Researcher: The binder covers a mostly helical surface of its target, a phage integrase SAM-like domain-containing protein from an unclassified Chryseobacterium.

The target sequence, possibly a single domain, is: MKNHFLGIDEKKMTIIEIFKDHNQQMKDLIGKSFSKGTWDRYETSLRHTKEFMKWKYKVSDMDERDINPAFISNYEFWLRTVRKCANNKAKQLIHRII

The starting minibinder, 73 residues long, is: QASPFAFLFALARPEFRRSSKRPGGDRFEDDQDLIRAVQQFAQRSYKEDGRYDDDFLAFLYFLLNYLTEKAKQ

Structure prediction before any mutation:
């Protein structure tokens, strides 16, 4: 019962939901505290974070408390190997789709 | 199978290897451990001319910002 009150609230504290909120705050400050290019970078990172979780853990989102050293290491590894080999024969292709 | 070099690099980072006896396996002890690890990655990446992928850096900075704000509450 209580969590519906706070769910909004605490945003459920899932990675994708807090990342979306972070990026929205950046978007609102484009031209003041952040460039559009910086916001674009964070939007791309959000998208690839979703892809990584789907690929590695078969989920669309994760509780932020489930982030651990292995998550961080595996994500960095995935970006350098699996995604680089499978999708990024030309970085421009990935950049263009996003 | 992961490239030995890339895999070794990921696992050899001091911030993750320092804790060879990870409590409960793969969990940080608390938010401060995670903040410290993220800060070390971000600091190293900034000083080493973007050695890490931009997507990874953006993810680390997002986490650092979130965890830092959380710690203020």
């Amino acid at each position: 019962m209580k969590n519906h009150f706070l769910g909004i609230d605490e945003k459920k504290m899932t990675i994708i939901e807090i990342f979306k909120d972070h990026n929205q705050q950046m978007k609102d400050l484009i031209g003041k505290s952040f460039s559009k290019g910086t916001w674009d970078r964070y939007e791309t990172s959000l998208r690839h974070t979703k892809e990584f979780m789907k690929w590695k853990y078969k989920v669309s989102d994760m509780d932020e408390r489930d982030i651990n050293p292995a998550f961080i290491s595996n994500y960095e590894f995935w970006l350098r190997t699996v995604r680089k080999c499978a999708n990024n024969k030309a970085k421009q292709l990935i950049h263009r789709i996003i | 199978q992961a490239s030995p070099f890339a895999f070794l690099f990921a696992l050899a980072r001091p911030e993750f290897r320092r804790s060879s006896k990870r409590p409960g396996g793969d969990r940080f002890e608390d938010d401060q451990d995670l903040i410290r690890a993220v800060q070390q990655f971000a600091q190293r990446s900034y000083k080493e001319d973007g050695r890490y992928d931009d997507d990874f850096l953006a993810f680390l900075y997002f986490l650092l910002n979130y965890l830092t704000e959380k710690a203020k509450q």

What is that surface like?

Modeller: It has hydrophobic side chains, including Ile18, Phe19, Ile67, Ile72 and Leu79, alongside polar ones such as His22, Ser45, Glu64 and Glu76. The binder meets it mainly with its second and third helices. Every structure and outcome we discuss is computed, not measured.

Researcher: The first round is A6D, in the binder's first helix. Ala6 has no steady contact with the target.

Modeller: It is predicted to be neutral, so the starting sequence remains the working design. The pose shifts, but Asp6 makes no lasting contact either.

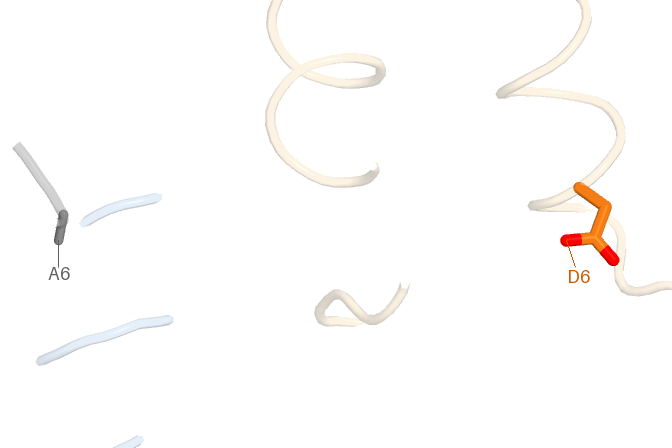
A6D, with no target residue near enough to draw; close-ups show the old side chain in gray, the new in orange and target residues in blue. In every panel, a dashed line is a polar contact in that particular model; a bond that most other predictions lack is treated as absent in the text.

Researcher: What about D54Q with Y66L, both in the third helix? Asp54 rests against target Arg41, and Tyr66 against target Met13, Ile18 and Glu64.

Modeller: That is a predicted loss, and we drop it. No reliable pose emerges. Removing a negative charge beside arginine could hurt, as could losing the broad ring; the pair cannot tell us which.

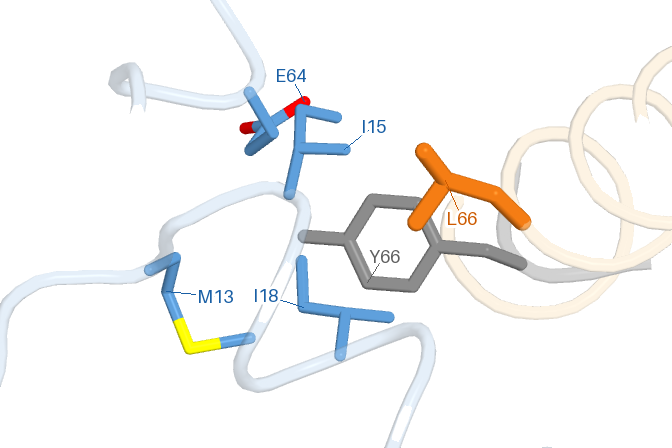
Y66L with target Met13, Ile15, Ile18 and Glu64.

Researcher: Next come two loop edits, F16M and Y52L. Phe16 has no regular partner, while Tyr52 leans on target Glu76.

Modeller: The score is about level, and neither is kept. Neither new residue holds a contact, and in the shifted pose binder Asp55 no longer nestles against target Ser45. Tyrosine's contact with Glu76 seems dispensable.

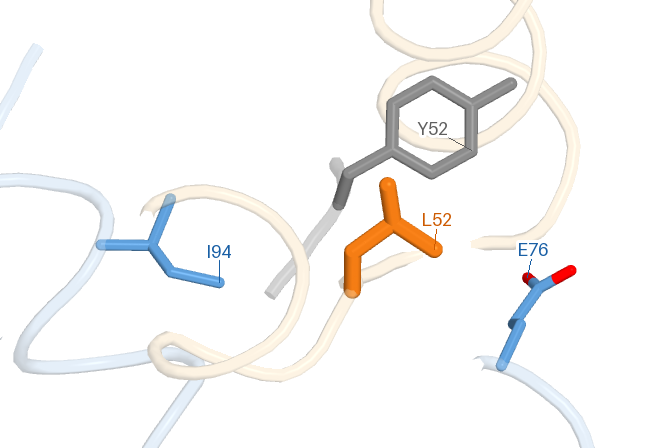
Y52L with target Glu76 and Ile94.

Researcher: And Y52N with Y61M? Tyr52 meets target Glu76, and Tyr61, in the third helix, lies against target Tyr42.

Modeller: The pair is predicted to be neutral and is set aside. Asn52 grazes target Arg41, Met61 retains the Tyr42 contact, and the pose moves so that binder Phe5 reaches target Glu76. These exchanges may balance out.

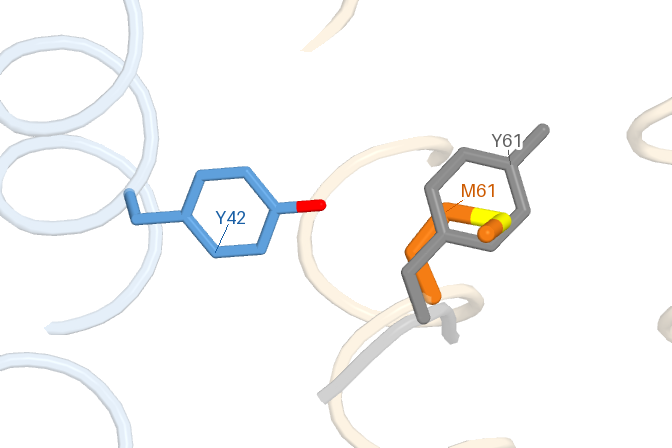
Y61M with target Tyr42.

Researcher: This round combines G24Q and D55S. Gly24 is a loop residue without steady contacts. Asp55, in the third helix, touches and hydrogen-bonds to target Ser45 and His48.

Modeller: Together they are predicted to boost binding, and both enter the working design. Gln24 finds no partner. As the pose adjusts, Ser55 keeps the backbone hydrogen bond to Ser45 and the bond to His48, and also touches target Leu79. A small, uncharged hydroxyl may fit better beside leucine, though neither edit is isolated.

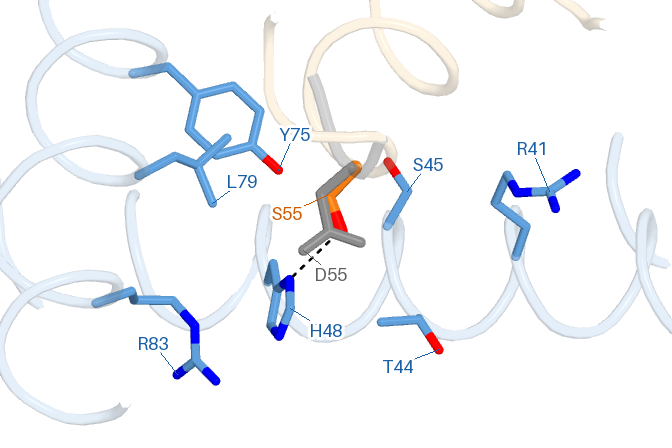
D55S with target Arg41, Thr44, Ser45, His48, Tyr75, Leu79 and Arg83.

Researcher: Suppose we make Y52W and Y66L. Tyr52 still touches target Glu76, and Tyr66 now covers target Ile18 and Glu64.

Modeller: That variant is inferior by the score and is discarded. Trp52 has no stable partner, and Leu66 reaches only Ile18. In the altered pose, binder Asp53 and Ser55 leave target Leu79, though other contacts form. Both pairs containing Y66L lose ground, which suggests, without proving, that the tyrosine matters.

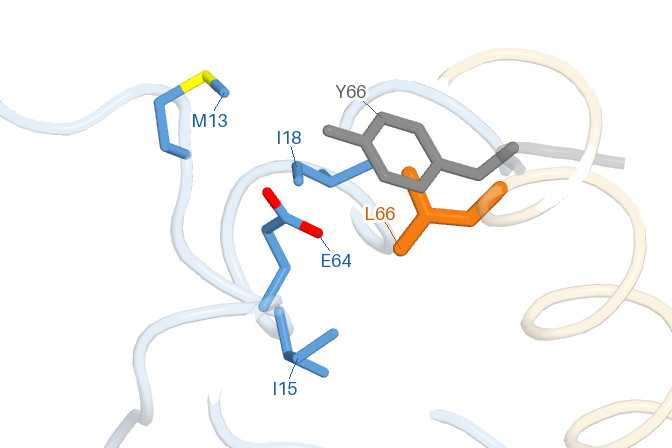
Y66L with target Met13, Ile15, Ile18 and Glu64.

Researcher: How do F56V and N65D fare, in the third helix? Phe56 sits against target Ile72, Glu76 and Leu79, while Asn65 only brushes target His22.

Modeller: They bring a predicted gain, and both are carried forward. Val56 just skims Leu79, but Asp65 settles against His22 with a hydrogen bond. The binder repositions: its Leu34 meets target Ile67 and Asn68, and its Ala37 meets target Pro69, while a few contacts around its residues 52 to 55 lapse. Carboxylate is a good acceptor for histidine, and less bulk at 56 may let the second helix settle. Either could be responsible.

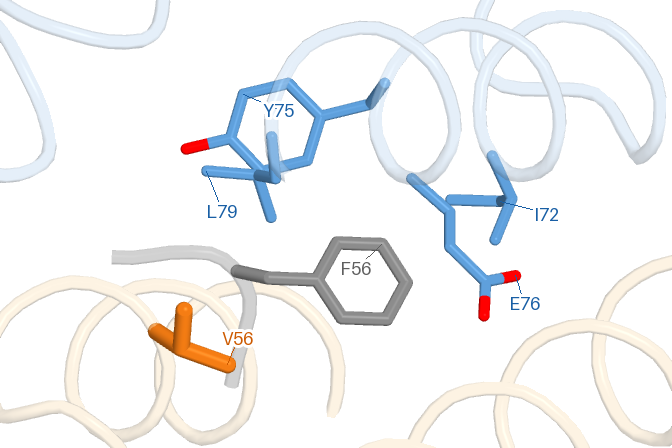
F56V with target Ile72, Tyr75, Glu76 and Leu79.

Researcher: Now R44D, in the second helix. Arg44 forms a salt bridge with target Glu76 but also lies near the positive target Arg80.

Modeller: The reversal is predicted to be deleterious, so arginine stays. Asp44 holds no contact, and the pose changes, loosening the binder's hold on target Ile67 and Ile72, although binder Lys70 pairs with target Glu64. The bridge to Glu76 probably outweighs any repulsion from Arg80.

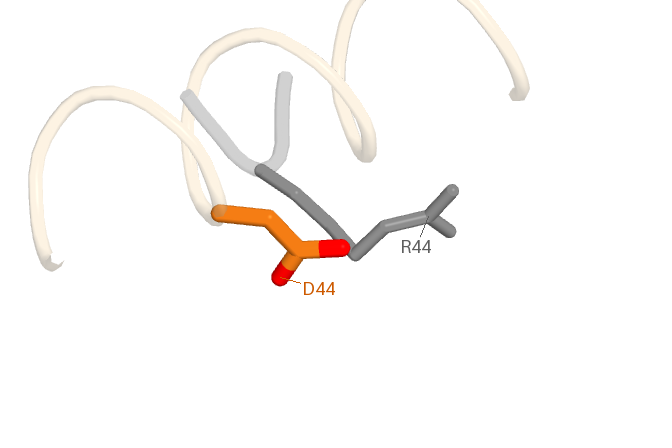
R44D, with no target residue near enough to draw.

Researcher: What of R44E with Y52E? Arg44 has that same bridge, and Tyr52 by now has no steady contact.

Modeller: This version is less likely to bind, by the model, and we leave it. Neither glutamate finds a partner. Binder Leu34 and Ala37 slip off the target as Ser55 and Val56 gain contacts. A longer acid presumably cannot replace the bridge either, though Y52E may contribute.

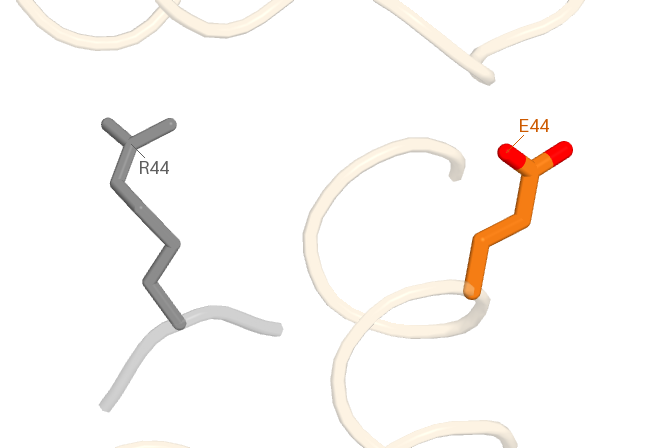
R44E, with no target residue in range.

Researcher: Then F41I, in the second helix. Phe41 touches target Ile72, Tyr75, Glu76 and Leu79.

Modeller: The predicted loss is large, so Phe41 remains. The model cannot place the variant with confidence. Isoleucine is hydrophobic too, but probably lacks the reach and flat face to span this patch.

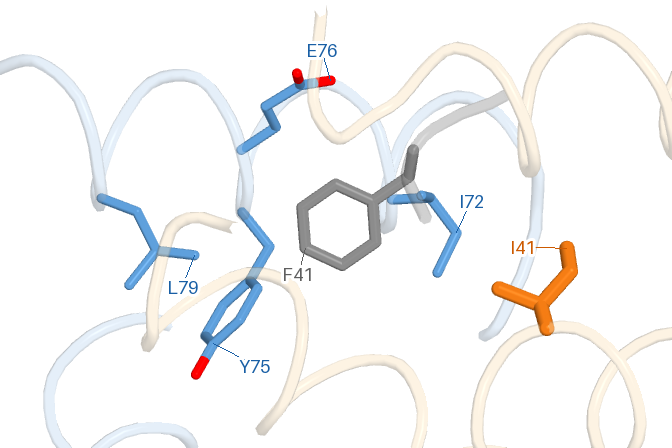
F41I with target Ile72, Tyr75, Glu76 and Leu79.

Researcher: Consider F5V and F28E, in the first and second helices. Neither phenylalanine has a steady contact in the working design.

Modeller: Predicted binding is about unchanged, and we take neither. Val5 and Glu28 also stay clear of the target, so these rings seem to add little to the interface.

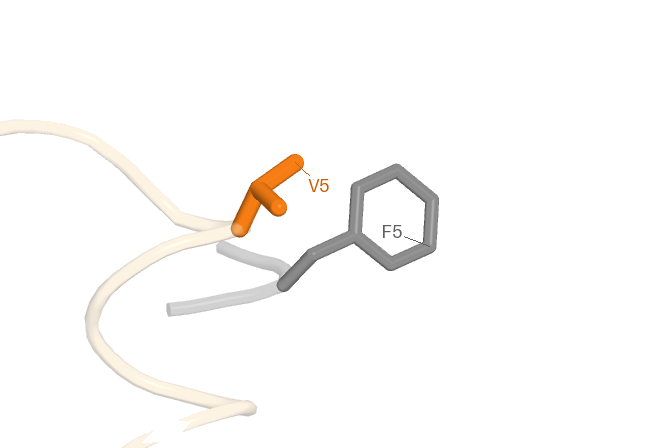
F5V, with no target residue near enough to draw.

Researcher: And F59A, in the third helix? Phe59 lies against target Phe19, Ile72 and Tyr75, with a backbone hydrogen bond to target Ser45.

Modeller: It is predicted to diminish binding sharply and is rejected. There is no trustworthy pose. Alanine could still offer the backbone bond, so the likely cause is the gap left among hydrophobic side chains.

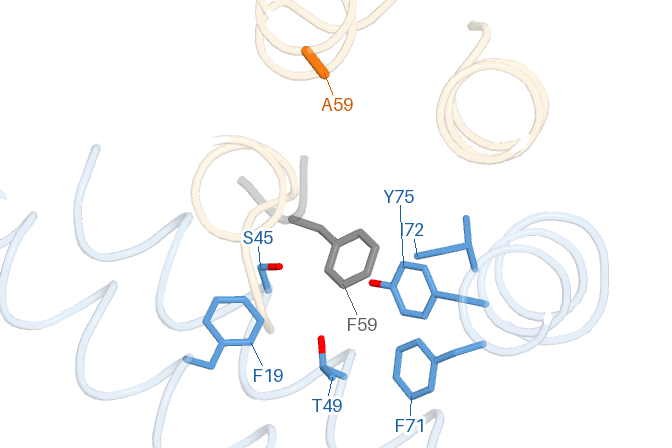
F59A with target Phe19, Ser45, Thr49, Phe71, Ile72 and Tyr75.

Researcher: A6D comes up again, on the current working design. Ala6 still has no regular partner.

Modeller: This time it is predicted to be beneficial, and we keep it. Asp6 makes no steady contact, while binder Arg44 now lies against target Glu76 as well as bridging to it. The contacts don't explain how, but the same edit can evidently fare differently in a new background.

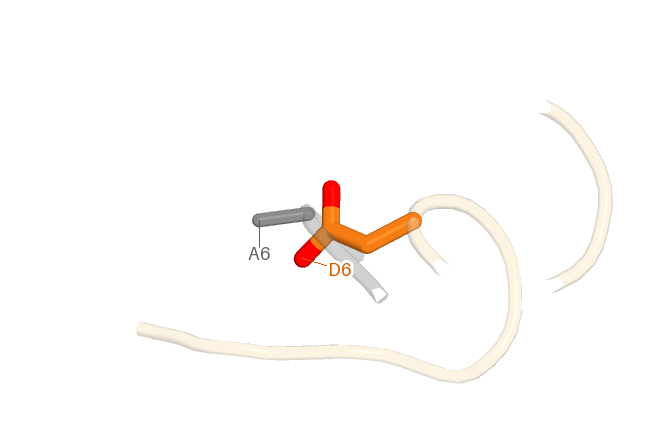
A6D, with no target residue in range.

Researcher: Next are Y66H and K72F, in the third helix. Tyr66 touches target Ile18, Glu64 and Ile67, hydrogen-bonding to both the side chain and backbone of Glu64. Binder Lys72 has no lasting contact.

Modeller: The pair is far inferior by the score and is dropped. No dependable pose results. Histidine is shorter and more polar, so it may miss both the hydrophobic contacts and the hydroxyl's bonds, but K72F could share the blame.

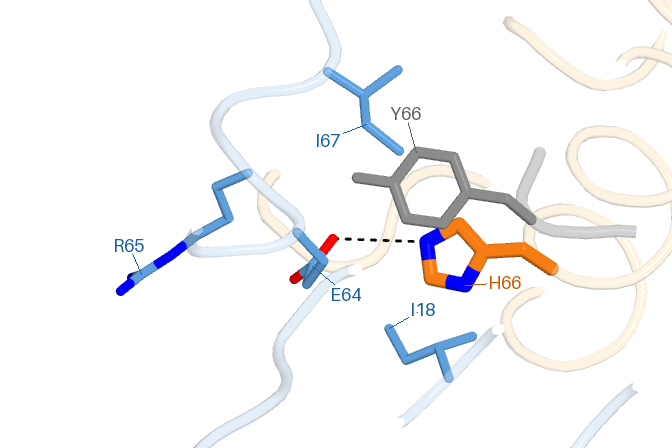
Y66H with target Ile18, Glu64, Arg65 and Ile67.

Researcher: What do R44E and Y52E do with Asp6 present? Arg44 touches and bridges to target Glu76; Tyr52 has no steady partner.

Modeller: They give a large predicted loss and are not adopted. Glu44 makes no contact, and the shifted binder again loses its Leu34 and Ala37 contacts. Glu52 gains a salt bridge to target Arg83 and a hydrogen bond to target Asn87, but these apparently fail to compensate.

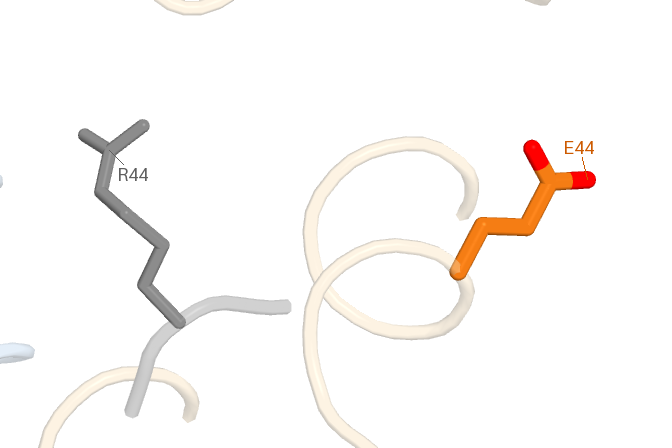
R44E, with no target residue near enough to draw.

Researcher: And Y52E alone, replacing that unpartnered loop tyrosine?

Modeller: By the model, it is much less likely to bind, so Tyr52 stays. Glu52 has no steady contact, leaving the result unexplained by the interface. It does mean we cannot pin the paired losses on R44E alone.

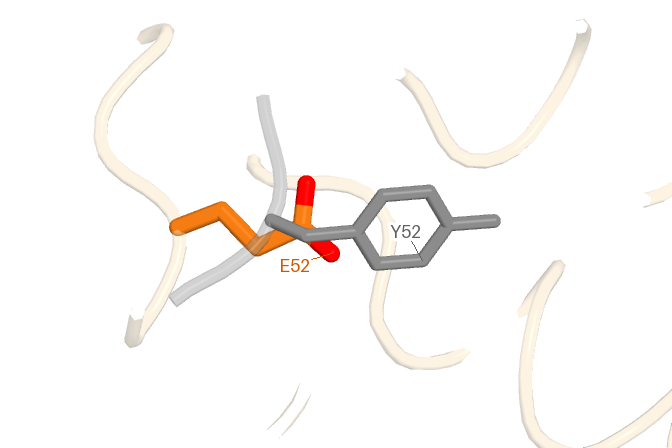
Y52E, with no target residue in range.

Researcher: Now F5V with Y61F. Phe5 has no regular contact, and Tyr61 lightly touches target His22 and Tyr42.

Modeller: These are predicted to diminish binding, and neither is kept. Val5 has no partner, while Phe61 rests on Tyr42 but leaves His22. Since F5V appeared in a neutral pair earlier, suspicion falls on Y61F.

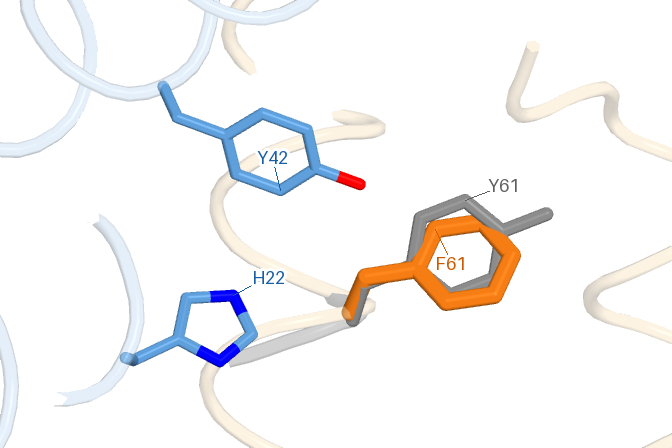
Y61F with target His22 and Tyr42.

Researcher: What about Y61F by itself, at the same light contacts with target His22 and Tyr42?

Modeller: It is a predicted loss, so we retain Tyr61. Phe61 again touches only Tyr42. The hydroxyl may help at this polar edge, although methionine was tolerated in an earlier pair, so any such need probably depends on the background.

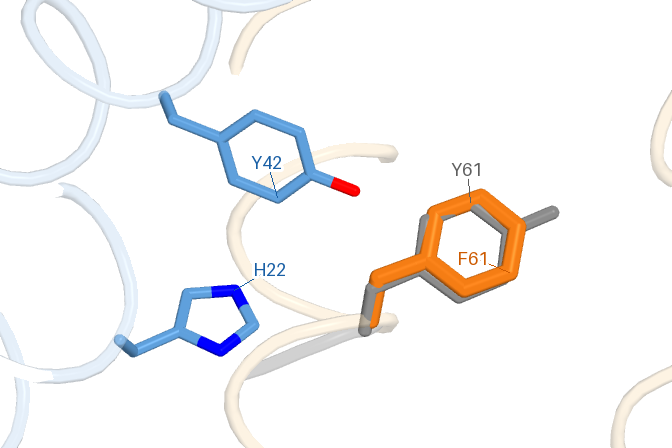
Y61F alone, with target His22 and Tyr42.

Researcher: Which design comes out best overall?

Modeller: The one carrying A6D, G24Q, D55S, F56V and N65D. It is far superior to the start by the score, with a confidently predicted interface.

Its sequence is: QASPFDFLFALARPEFRRSSKRPQGDRFEDDQDLIRAVQQFAQRSYKEDGRYDDSVLAFLYFLLDYLTEKAKQ

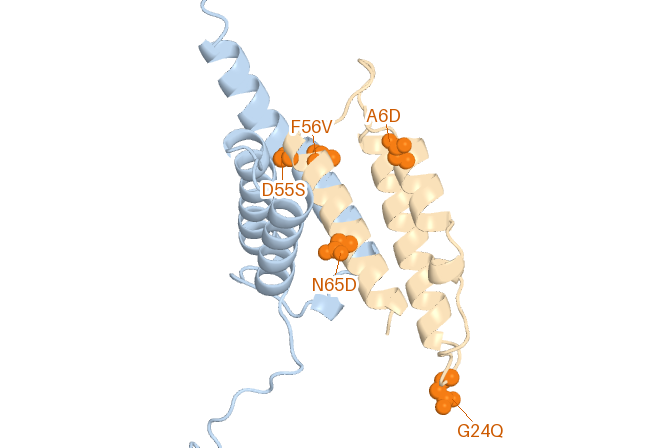
The final complex, with the target in pale blue, the binder in pale orange and side chains that differ from the start as orange spheres.

Researcher: So what does this target want from a binder?

Modeller: The predictions favor large aromatic anchors: binder Phe41 across target Ile72, Tyr75 and Leu79, and binder Phe59 against target Phe19, Ile72 and Tyr75. Binder Tyr66 appears to be another, covering target Ile18 and bonding to Glu64, though it is only edited in pairs. Binder Leu34, Phe62 and Leu63 add hydrophobic contacts but are untested.

Around this core, the predictions favor complementary polar groups, with binder Arg44 facing target Glu76, binder Asp54 facing target Arg41, binder Ser55 facing target His48 and binder Asp65 facing target His22. A small hydrophobic residue suffices at binder position 56. The evidence for positions 54, 55, 56 and 65 comes from paired edits.

On these predictions, avoid shrinking the binder's aromatic anchors, putting an acid at 44 or glutamate at 52, and replacing Tyr61 with phenylalanine.